Side-chain substitutions in a minibinder against a Periweissella thioesterase family protein

Target sequence: MIAIGTQNKLSLTVTLADTAVTFKSGSLPVLATPRLIALCEEAACQLIESTLENQQTTVGTLINVQHLAASPIGQTVTVTCTLIAHKDRKFQFAIEAIDAQQVVAQGYHERVLVDADKFMKKISDK

Starting binder sequence: GQAHAADEEEFFENFLERLREIFREVIRERRRNGDDDDDEEDERAFERILERFRRRWYERRRAFQ

Backbone model:
């Protein structure tokens, strides 16, 4: 059983490939919000990975993150993901991202545990 | 636009309040299902999470004053 308060951290040093201009989510060479969101999801996945049995995975069902500051190419952004609630198959996380200067983002994320094969079969049989 | 220091604090406090609402809903669901044996321990753990978030946030702002 994973405890409330368990954390994982991931860092990303921004490259051109990570920027809004490259993601087509903006025109500036700064960390794209969707790229930051992907880092948040990755941190959450890693945090609960040890609780998963064979064939289990999780799917993201809600991401609500405020992107508060821009991070230029070369800046390192660190996401901290904290488990704040777990009931049945649902995991709920607090998200915080920082760089050397400031808080870059904060928010909340939900994931649901599923059986990978059953989930994919249900989608494919439609 | 640039965020004013008071605006940043408001965003942070709103973030904490949202986390409280999420946690309260989990506790309400556990009580409805009769599965509340660990509620007191989890409530204490949750309060420690919020305290840690506040401490880090305000320490970080002071470091950049």
């Amino acid at each position: 059983m994973i405890a409330i308060g368990t954390q994982n951290k991931l860092s990303l040093t921004v490259t051109l490939a990570d920027t809004a201009v490259t993601f087509k989510s903006g025109s500036l060479p700064v960390l794209a919000t969707p790229r930051l969101i992907a880092l948040c999801e990755e941190a959450a996945c890693q945090l609960i990975e040890s609780t998963l049995e064979n064939q289990q995975t999780t799917v993201g069902t809600l991401i609500n993150v405020q992107h508060l500051a821009a991070s230029p190419i070369g800046q390192t952004v660190t996401v901290t993901c904290t488990l704040i609630a777990h009931k049945d198959r649902k995991f709920q996380f607090a998200i915080e991202a920082i760089d050397a200067q400031q808080v870059v983002a904060q928010g909340y994320h939900e994931r649901v545990l599923v059986d990978a094969d059953k989930f994919m079969k249900k989608i494919s049989d439609k | 636009g640039q965020a004013h220091a008071a605006d940043e604090e408001e965003f942070f406090e709103n973030f904490l309040e949202r986390l409280r609402e999420i946690f309260r809903e989990v506790i309400r669901e556990r009580r409805r299902n009769g599965d509340d044996d660990d509620d007191e321990e989890d409530e204490r753990a949750f309060e420690r999470i919020l305290e840690r978030f506040r401490r880090r946030w305000y320490e970080r702002r002071r470091a950049f004053q």

The site is a face of β-strands on the target, with some adjoining loops, and the 65-residue binder lays two helices across it. All structures and binding outcomes here are computed predictions, with nothing measured experimentally. Each design is made from the running best and compared with it, beginning with the starting binder.

Design 1. The variant carrying F15R is predicted to bind far more loosely than the running best. Phe15, in the binder's first helix, rests on target Gln106 and Gly107, whereas the arginine variant has no reliable placement. Glycine leaves a strand's backbone exposed, and a flat ring probably covers it better than a flexible, charged chain.

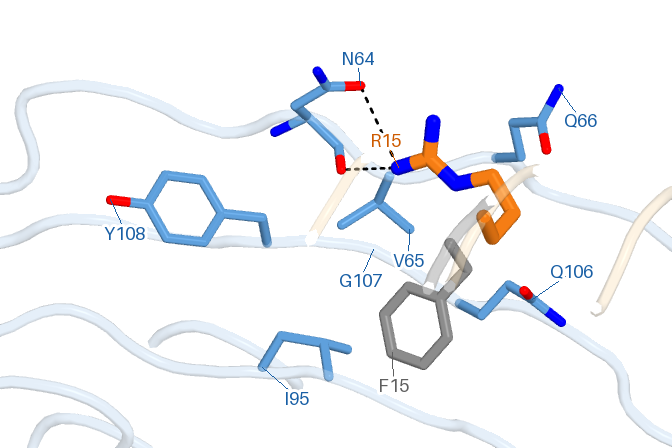
F15R near target Gln106 and Gly107, with the old side chain gray, the new one orange and target residues blue. The close-ups each come from a single predicted structure, whose polar contacts are dashed; the discussion ignores those that don't recur across predictions.

Design 2. The binder is modified through R60K, and its predicted affinity falls. Arg60, in the second helix, lies against target Ile98 and Gln102 and hydrogen-bonds to the backbone of Asp99. With lysine the pose becomes uncertain. Since the charge is preserved, arginine's reach and broad hydrogen-bonding head may be what counts.

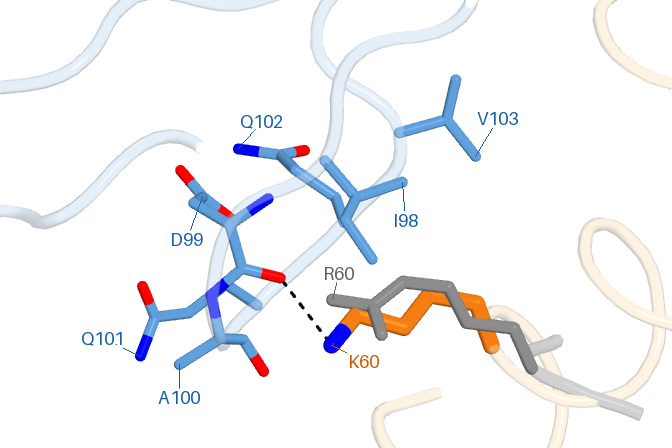
R60K with target Ile98, Asp99 and Gln102.

Design 3. When D42S/R52Y/F64L is introduced, predicted binding is greatly weakened. In the second helix, Asp42 meets target Ile4, Arg52 grazes target Gln7 and Thr82, and Phe64 leans on target Gln101. The variant has no dependable pose, and we cannot tell which substitution is responsible.

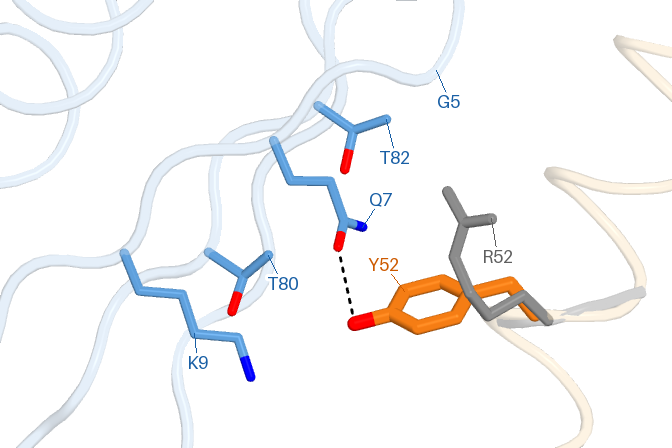
R52Y with target Gln7 and Thr82.

Design 4. With I49V, the binder is predicted to be tighter than the running best. Ile49, in the second helix, touches target Gly5, Thr82 and Ile84. Valine keeps only Thr82, but binder Ala45 now reaches target Ile4. Removing one carbon may let the helix settle more comfortably, even though this position touches less. I49V is carried forward.

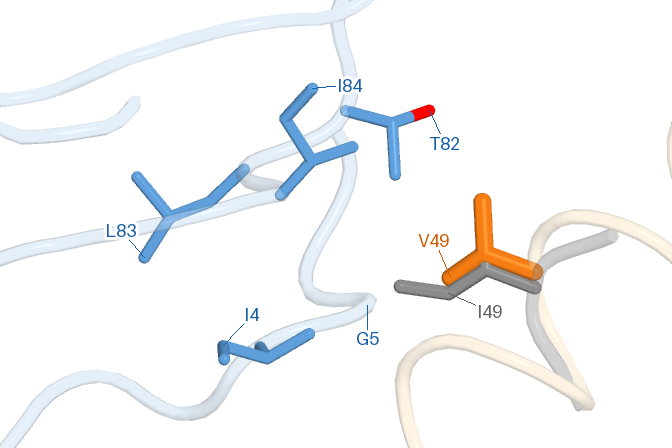
I49V with target Gly5, Thr82 and Ile84.

Design 5. F15L alters the binder, and its modelled affinity drops sharply. The ring that covers target Gln106 and Gly107 is gone, and no convincing complex emerges. Leucine is hydrophobic too, so in this setting size and flatness seem to matter as well.

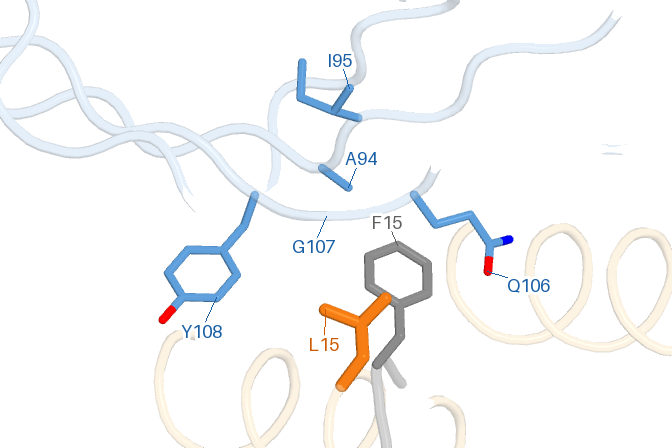
F15L with target Gln106, Gly107 and Tyr108.

Design 6. When F15L/V26T/D42E enters the running best, predicted binding is essentially unchanged. Leu15 contacts target Gln106, Gly107 and Tyr108; Thr26 keeps valine's contact with target Ala85 and adds Ile4; and Glu42 stays against target Ile4 while gaining a hydrogen bond to its backbone. The pose shifts, bringing binder Phe53 to target Ile95 and Gln106, while binder Phe11, Leu19 and Ile22 each lose a contact. The accompanying substitutions apparently offset the cost of leucine, but the running best stays.

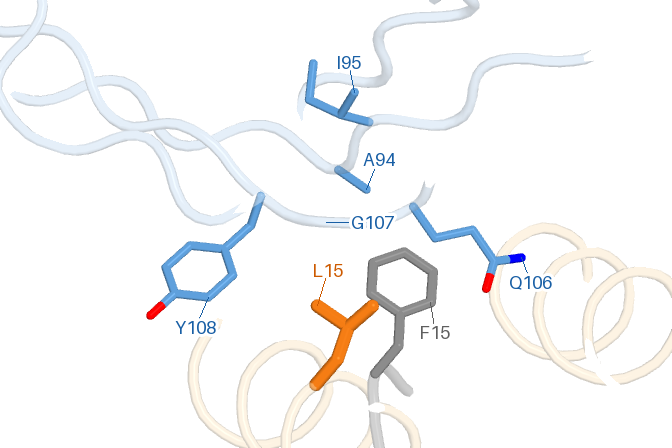
F15L with target Ala94, Ile95, Gln106, Gly107 and Tyr108.

Design 7. The L19R variant is expected to bind much more weakly than the running best. Leu19, in the first helix, sits on target Ile84 and Ala94, and with arginine no trustworthy pose is found. Burying a charge on this nonpolar patch probably costs hydration with little in return.

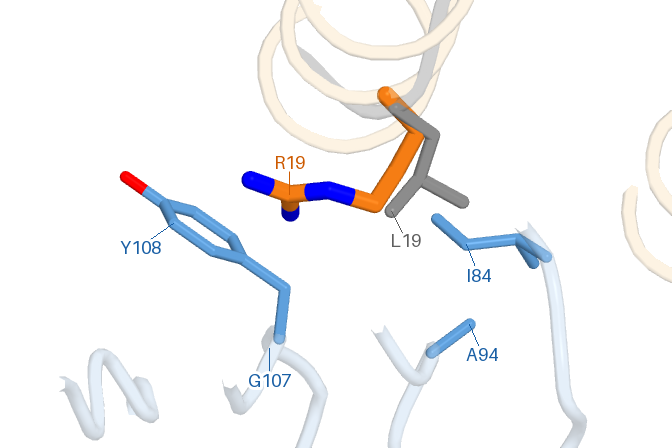
L19R, laid onto the earlier design's pose, with target Ile84 and Ala94.

Design 8. The binder receives N33S/A45V/R52L, and its computed affinity falls steeply. Beforehand, binder Asn33 brushes target Lys87, Ala45 meets target Ile4, and Arg52 skims target Gly5, Gln7 and Thr82. Afterwards the placement is unreliable. Valine's branching next to the backbone suits a helix less well than alanine, but its effect is not isolated here.

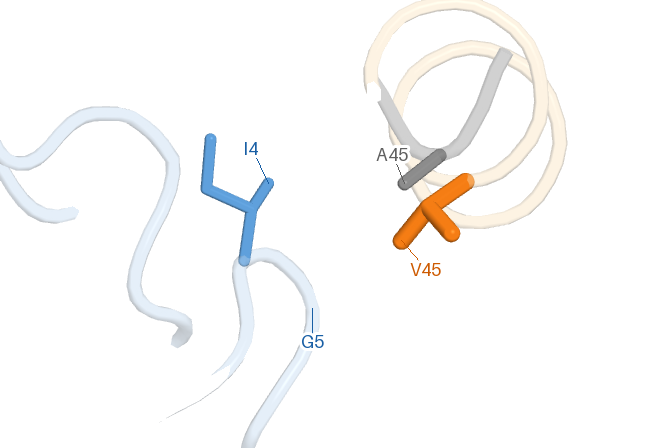
A45V with target Ile4 and Gly5.

Design 9. When F15Y/F23I is introduced, predicted binding is severely weakened. In the first helix, Phe15 covers target Gln106 and Gly107 and Phe23 contacts target Ile4, but the variant cannot be placed with confidence. Tyrosine's hydroxyl may be hard to accommodate, or losing the ring at position 23 may hurt, or both.

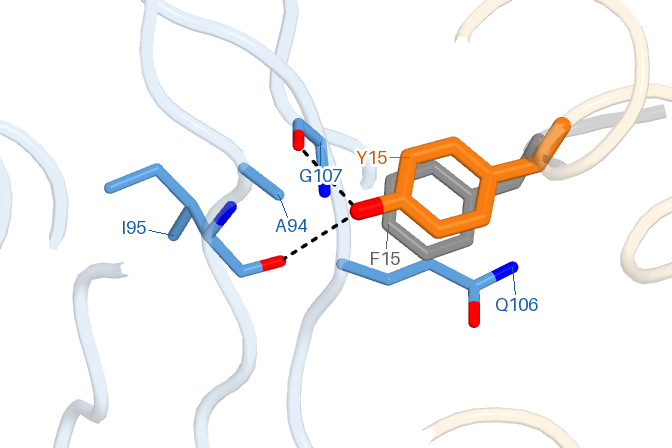
F15Y with target Gln106 and Gly107.

Design 10. With F11R/F53M, the binder is predicted to be far tighter than the running best. Phe11, in the first helix, makes a backbone hydrogen bond to target Gln106, whereas Arg11 lies along target Gln66 and Leu68. In the second helix, Met53 keeps phenylalanine's contacts with target Ala94 and Glu96. Arginine may suit the partly polar edge, and flexible methionine may fit more easily than a ring, though neither is tested alone. Both are carried forward.

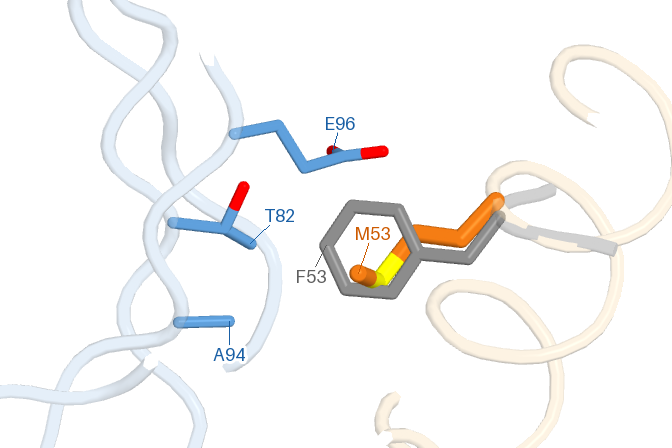
F53M with target Ala94 and Glu96.

Design 11. R18F/F23N changes the first helix, and predicted affinity declines. Arg18 both lies against target Tyr108 and hydrogen-bonds to it, while Phe18 keeps only the packing. Phe23 lightly touches target Ile84 and Ala85, while Asn23 makes no lasting contact. Binder Leu19, Ile22 and Val26 also lose their hold on target Ile84, Gln92 and Ala85, respectively, which suggests a loosening along the helix.

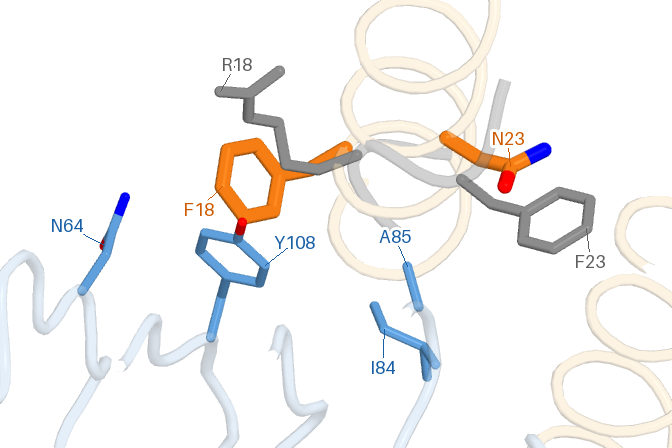
R18F/F23N with target Ile84, Ala85 and Tyr108.

Design 12. When R30E/F46T/M53N is placed in the running best, modelled binding is greatly weakened. Binder Arg30 donates a hydrogen bond to the backbone of target His86, Phe46 covers target Ile84, and Met53 meets target Ala94 and Glu96. The variant has no credible pose. Glutamate cannot donate that bond, and two hydrophobic side chains become small and polar, so several causes are plausible.

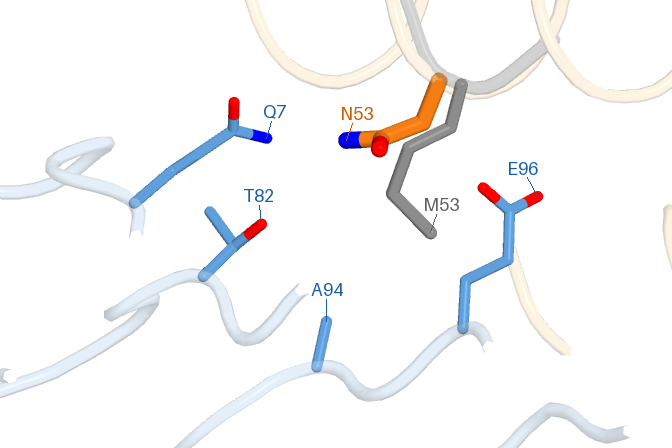
M53N with target Ala94 and Glu96.

Design 13. The R11K/R52L variant is predicted to be on par with the running best, which stays. Lys11 trades arginine's contacts with target Gln66 and Leu68 for a backbone hydrogen bond to target Gln106. Leu52 loses a faint touch on target Gly5 and Gln7, and binder Arg56 is no longer near the like charge of target Lys9. Unless these effects cancel, neither arginine is essential, so the new contacts of Arg11 may not explain design 10.

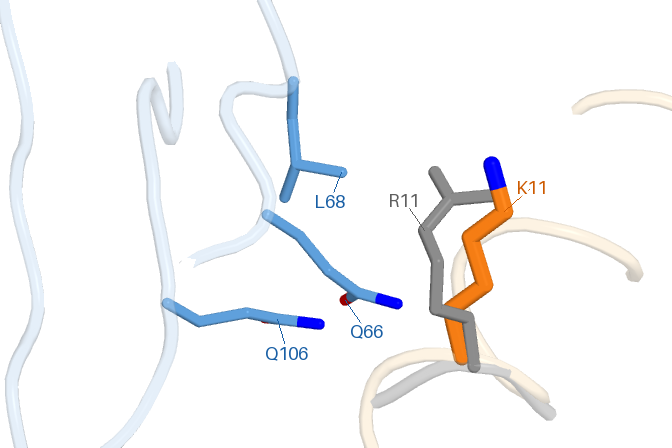
R11K with target Gln66, Leu68 and Gln106.

Design 14. The binder is modified through E29W/D42F/F46I, and its expected affinity falls a long way. Binder Glu29 lies against target Lys87, Asp42 against target Ile4, and Phe46 against target Ile84. With the substitutions, the pose is uncertain. Two acids give way to bulky rings and Phe46 shrinks, so crowding or lost packing could be responsible.

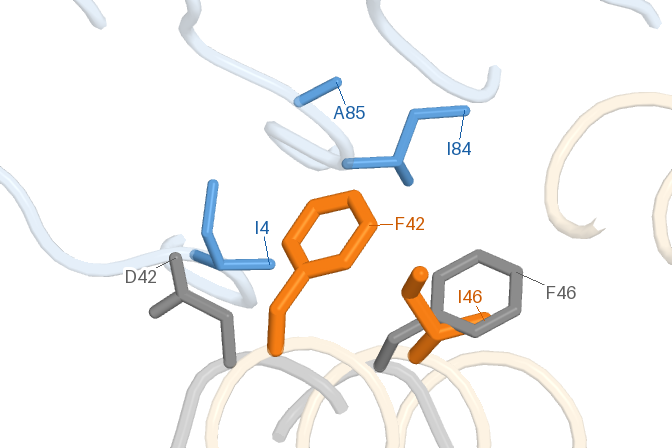
D42F/F46I with target Ile4, Ile84 and Ala85.

Design 15. When E29N/A45Y/F64V is introduced, predicted binding is much weakened. The original binder residues contact target Lys87, Ile4 and Gln101, respectively, and their replacements yield no reliable complex. The design removes a negative charge beside a lysine, adds a rigid ring at position 45 and takes one away at position 64, and we cannot separate these effects.

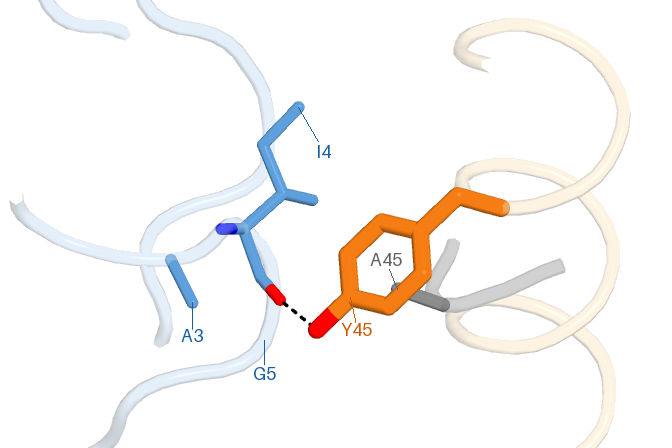
A45Y with target Ala3, Ile4 and Gly5.

Design 16. With A45R, the binder is predicted to match the running best, which is kept. Arginine contacts target Ile4 just as alanine does, and binder Asp35 comes near the like charge of target Asp88. Position 45 can thus take a long side chain, perhaps because its charged tip can turn toward solvent. Size alone is therefore a poor explanation for designs 8 and 15.

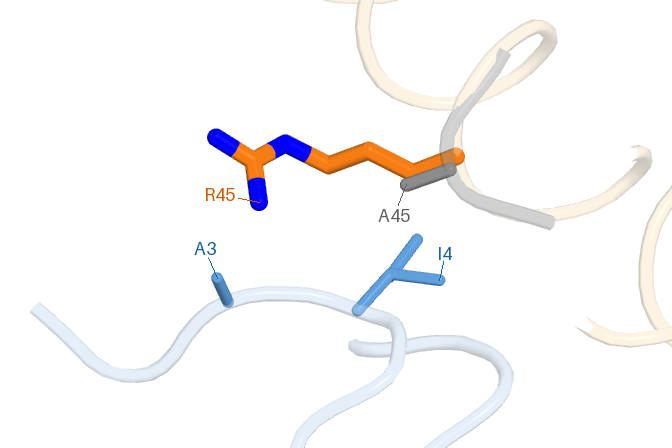
A45R with target Ala3 and Ile4.

Design 17. The binder takes R18F/V26T/N33D, and its predicted affinity rises. Phe18 stays against target Tyr108 without arginine's hydrogen bond. Thr26 keeps valine's contact with target Ala85 and adds a hydrogen bond to Gln92. Where Asn33 only grazes target Lys87, Asp33 forms a salt bridge, although it and binder Asp35 lie near the like-charged target Asp88. Binder Leu19 gains target Tyr108, and Ile22 loses target Gln92. The new polar pairings plausibly help, and because R18F also appears in design 11, F23N becomes the likelier cause of that decline. All three substitutions are carried forward.

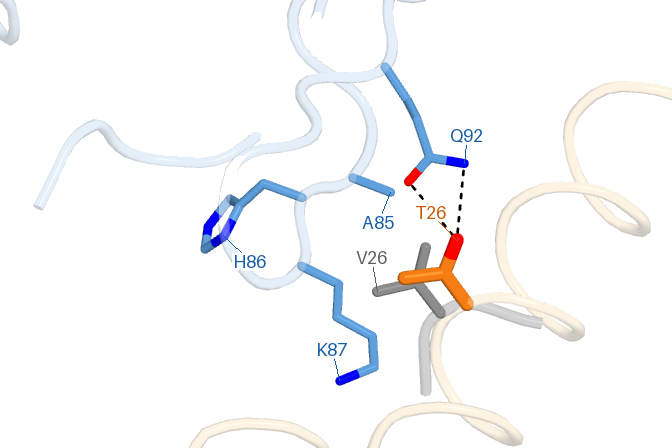
V26T with target Ala85, Lys87 and Gln92.

The overall best is design 17, which carries F11R/R18F/V26T/N33D/I49V/F53M. It has a confidently modelled interface and is predicted to bind far better than the starting binder.

Final binder sequence: GQAHAADEEERFENFLEFLREIFRETIRERRRDGDDDDDEEDERAFERVLERMRRRWYERRRAFQ

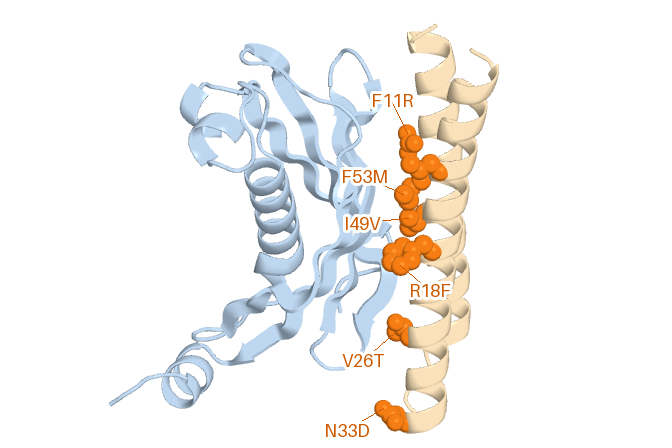
The final complex, with the target pale blue, the binder pale orange and side chains that differ from the start as orange spheres.

For this target, the predictions favor a hydrophobic center on the strands: binder Phe15 over target Gln106 and Gly107, and Leu19 over target Ile84, Ala94 and Tyr108. In the second helix they favor valine over isoleucine at position 49, beside target Thr82. Binder Phe23 near target Ala85 and Phe46 on target Ile84 look worth keeping, and Met53 appears to suit target Ala94 and Glu96, though these three are changed only in combinations.

Around that center, the predictions favor arginine over lysine at binder position 60, near target Ile98. With less certainty, they support a hydroxyl at position 26 for target Gln92, Arg30 for the backbone of target His86, and acidic side chains facing target Lys87. Binder positions 11, 18, 45 and 52 show some tolerance for change.

The predictions argue against arginine at binder positions 15 and 19, and against leucine at 15 without compensating changes. They also suggest caution in putting small polar residues in place of the hydrophobic ones at 23, 46 and 53.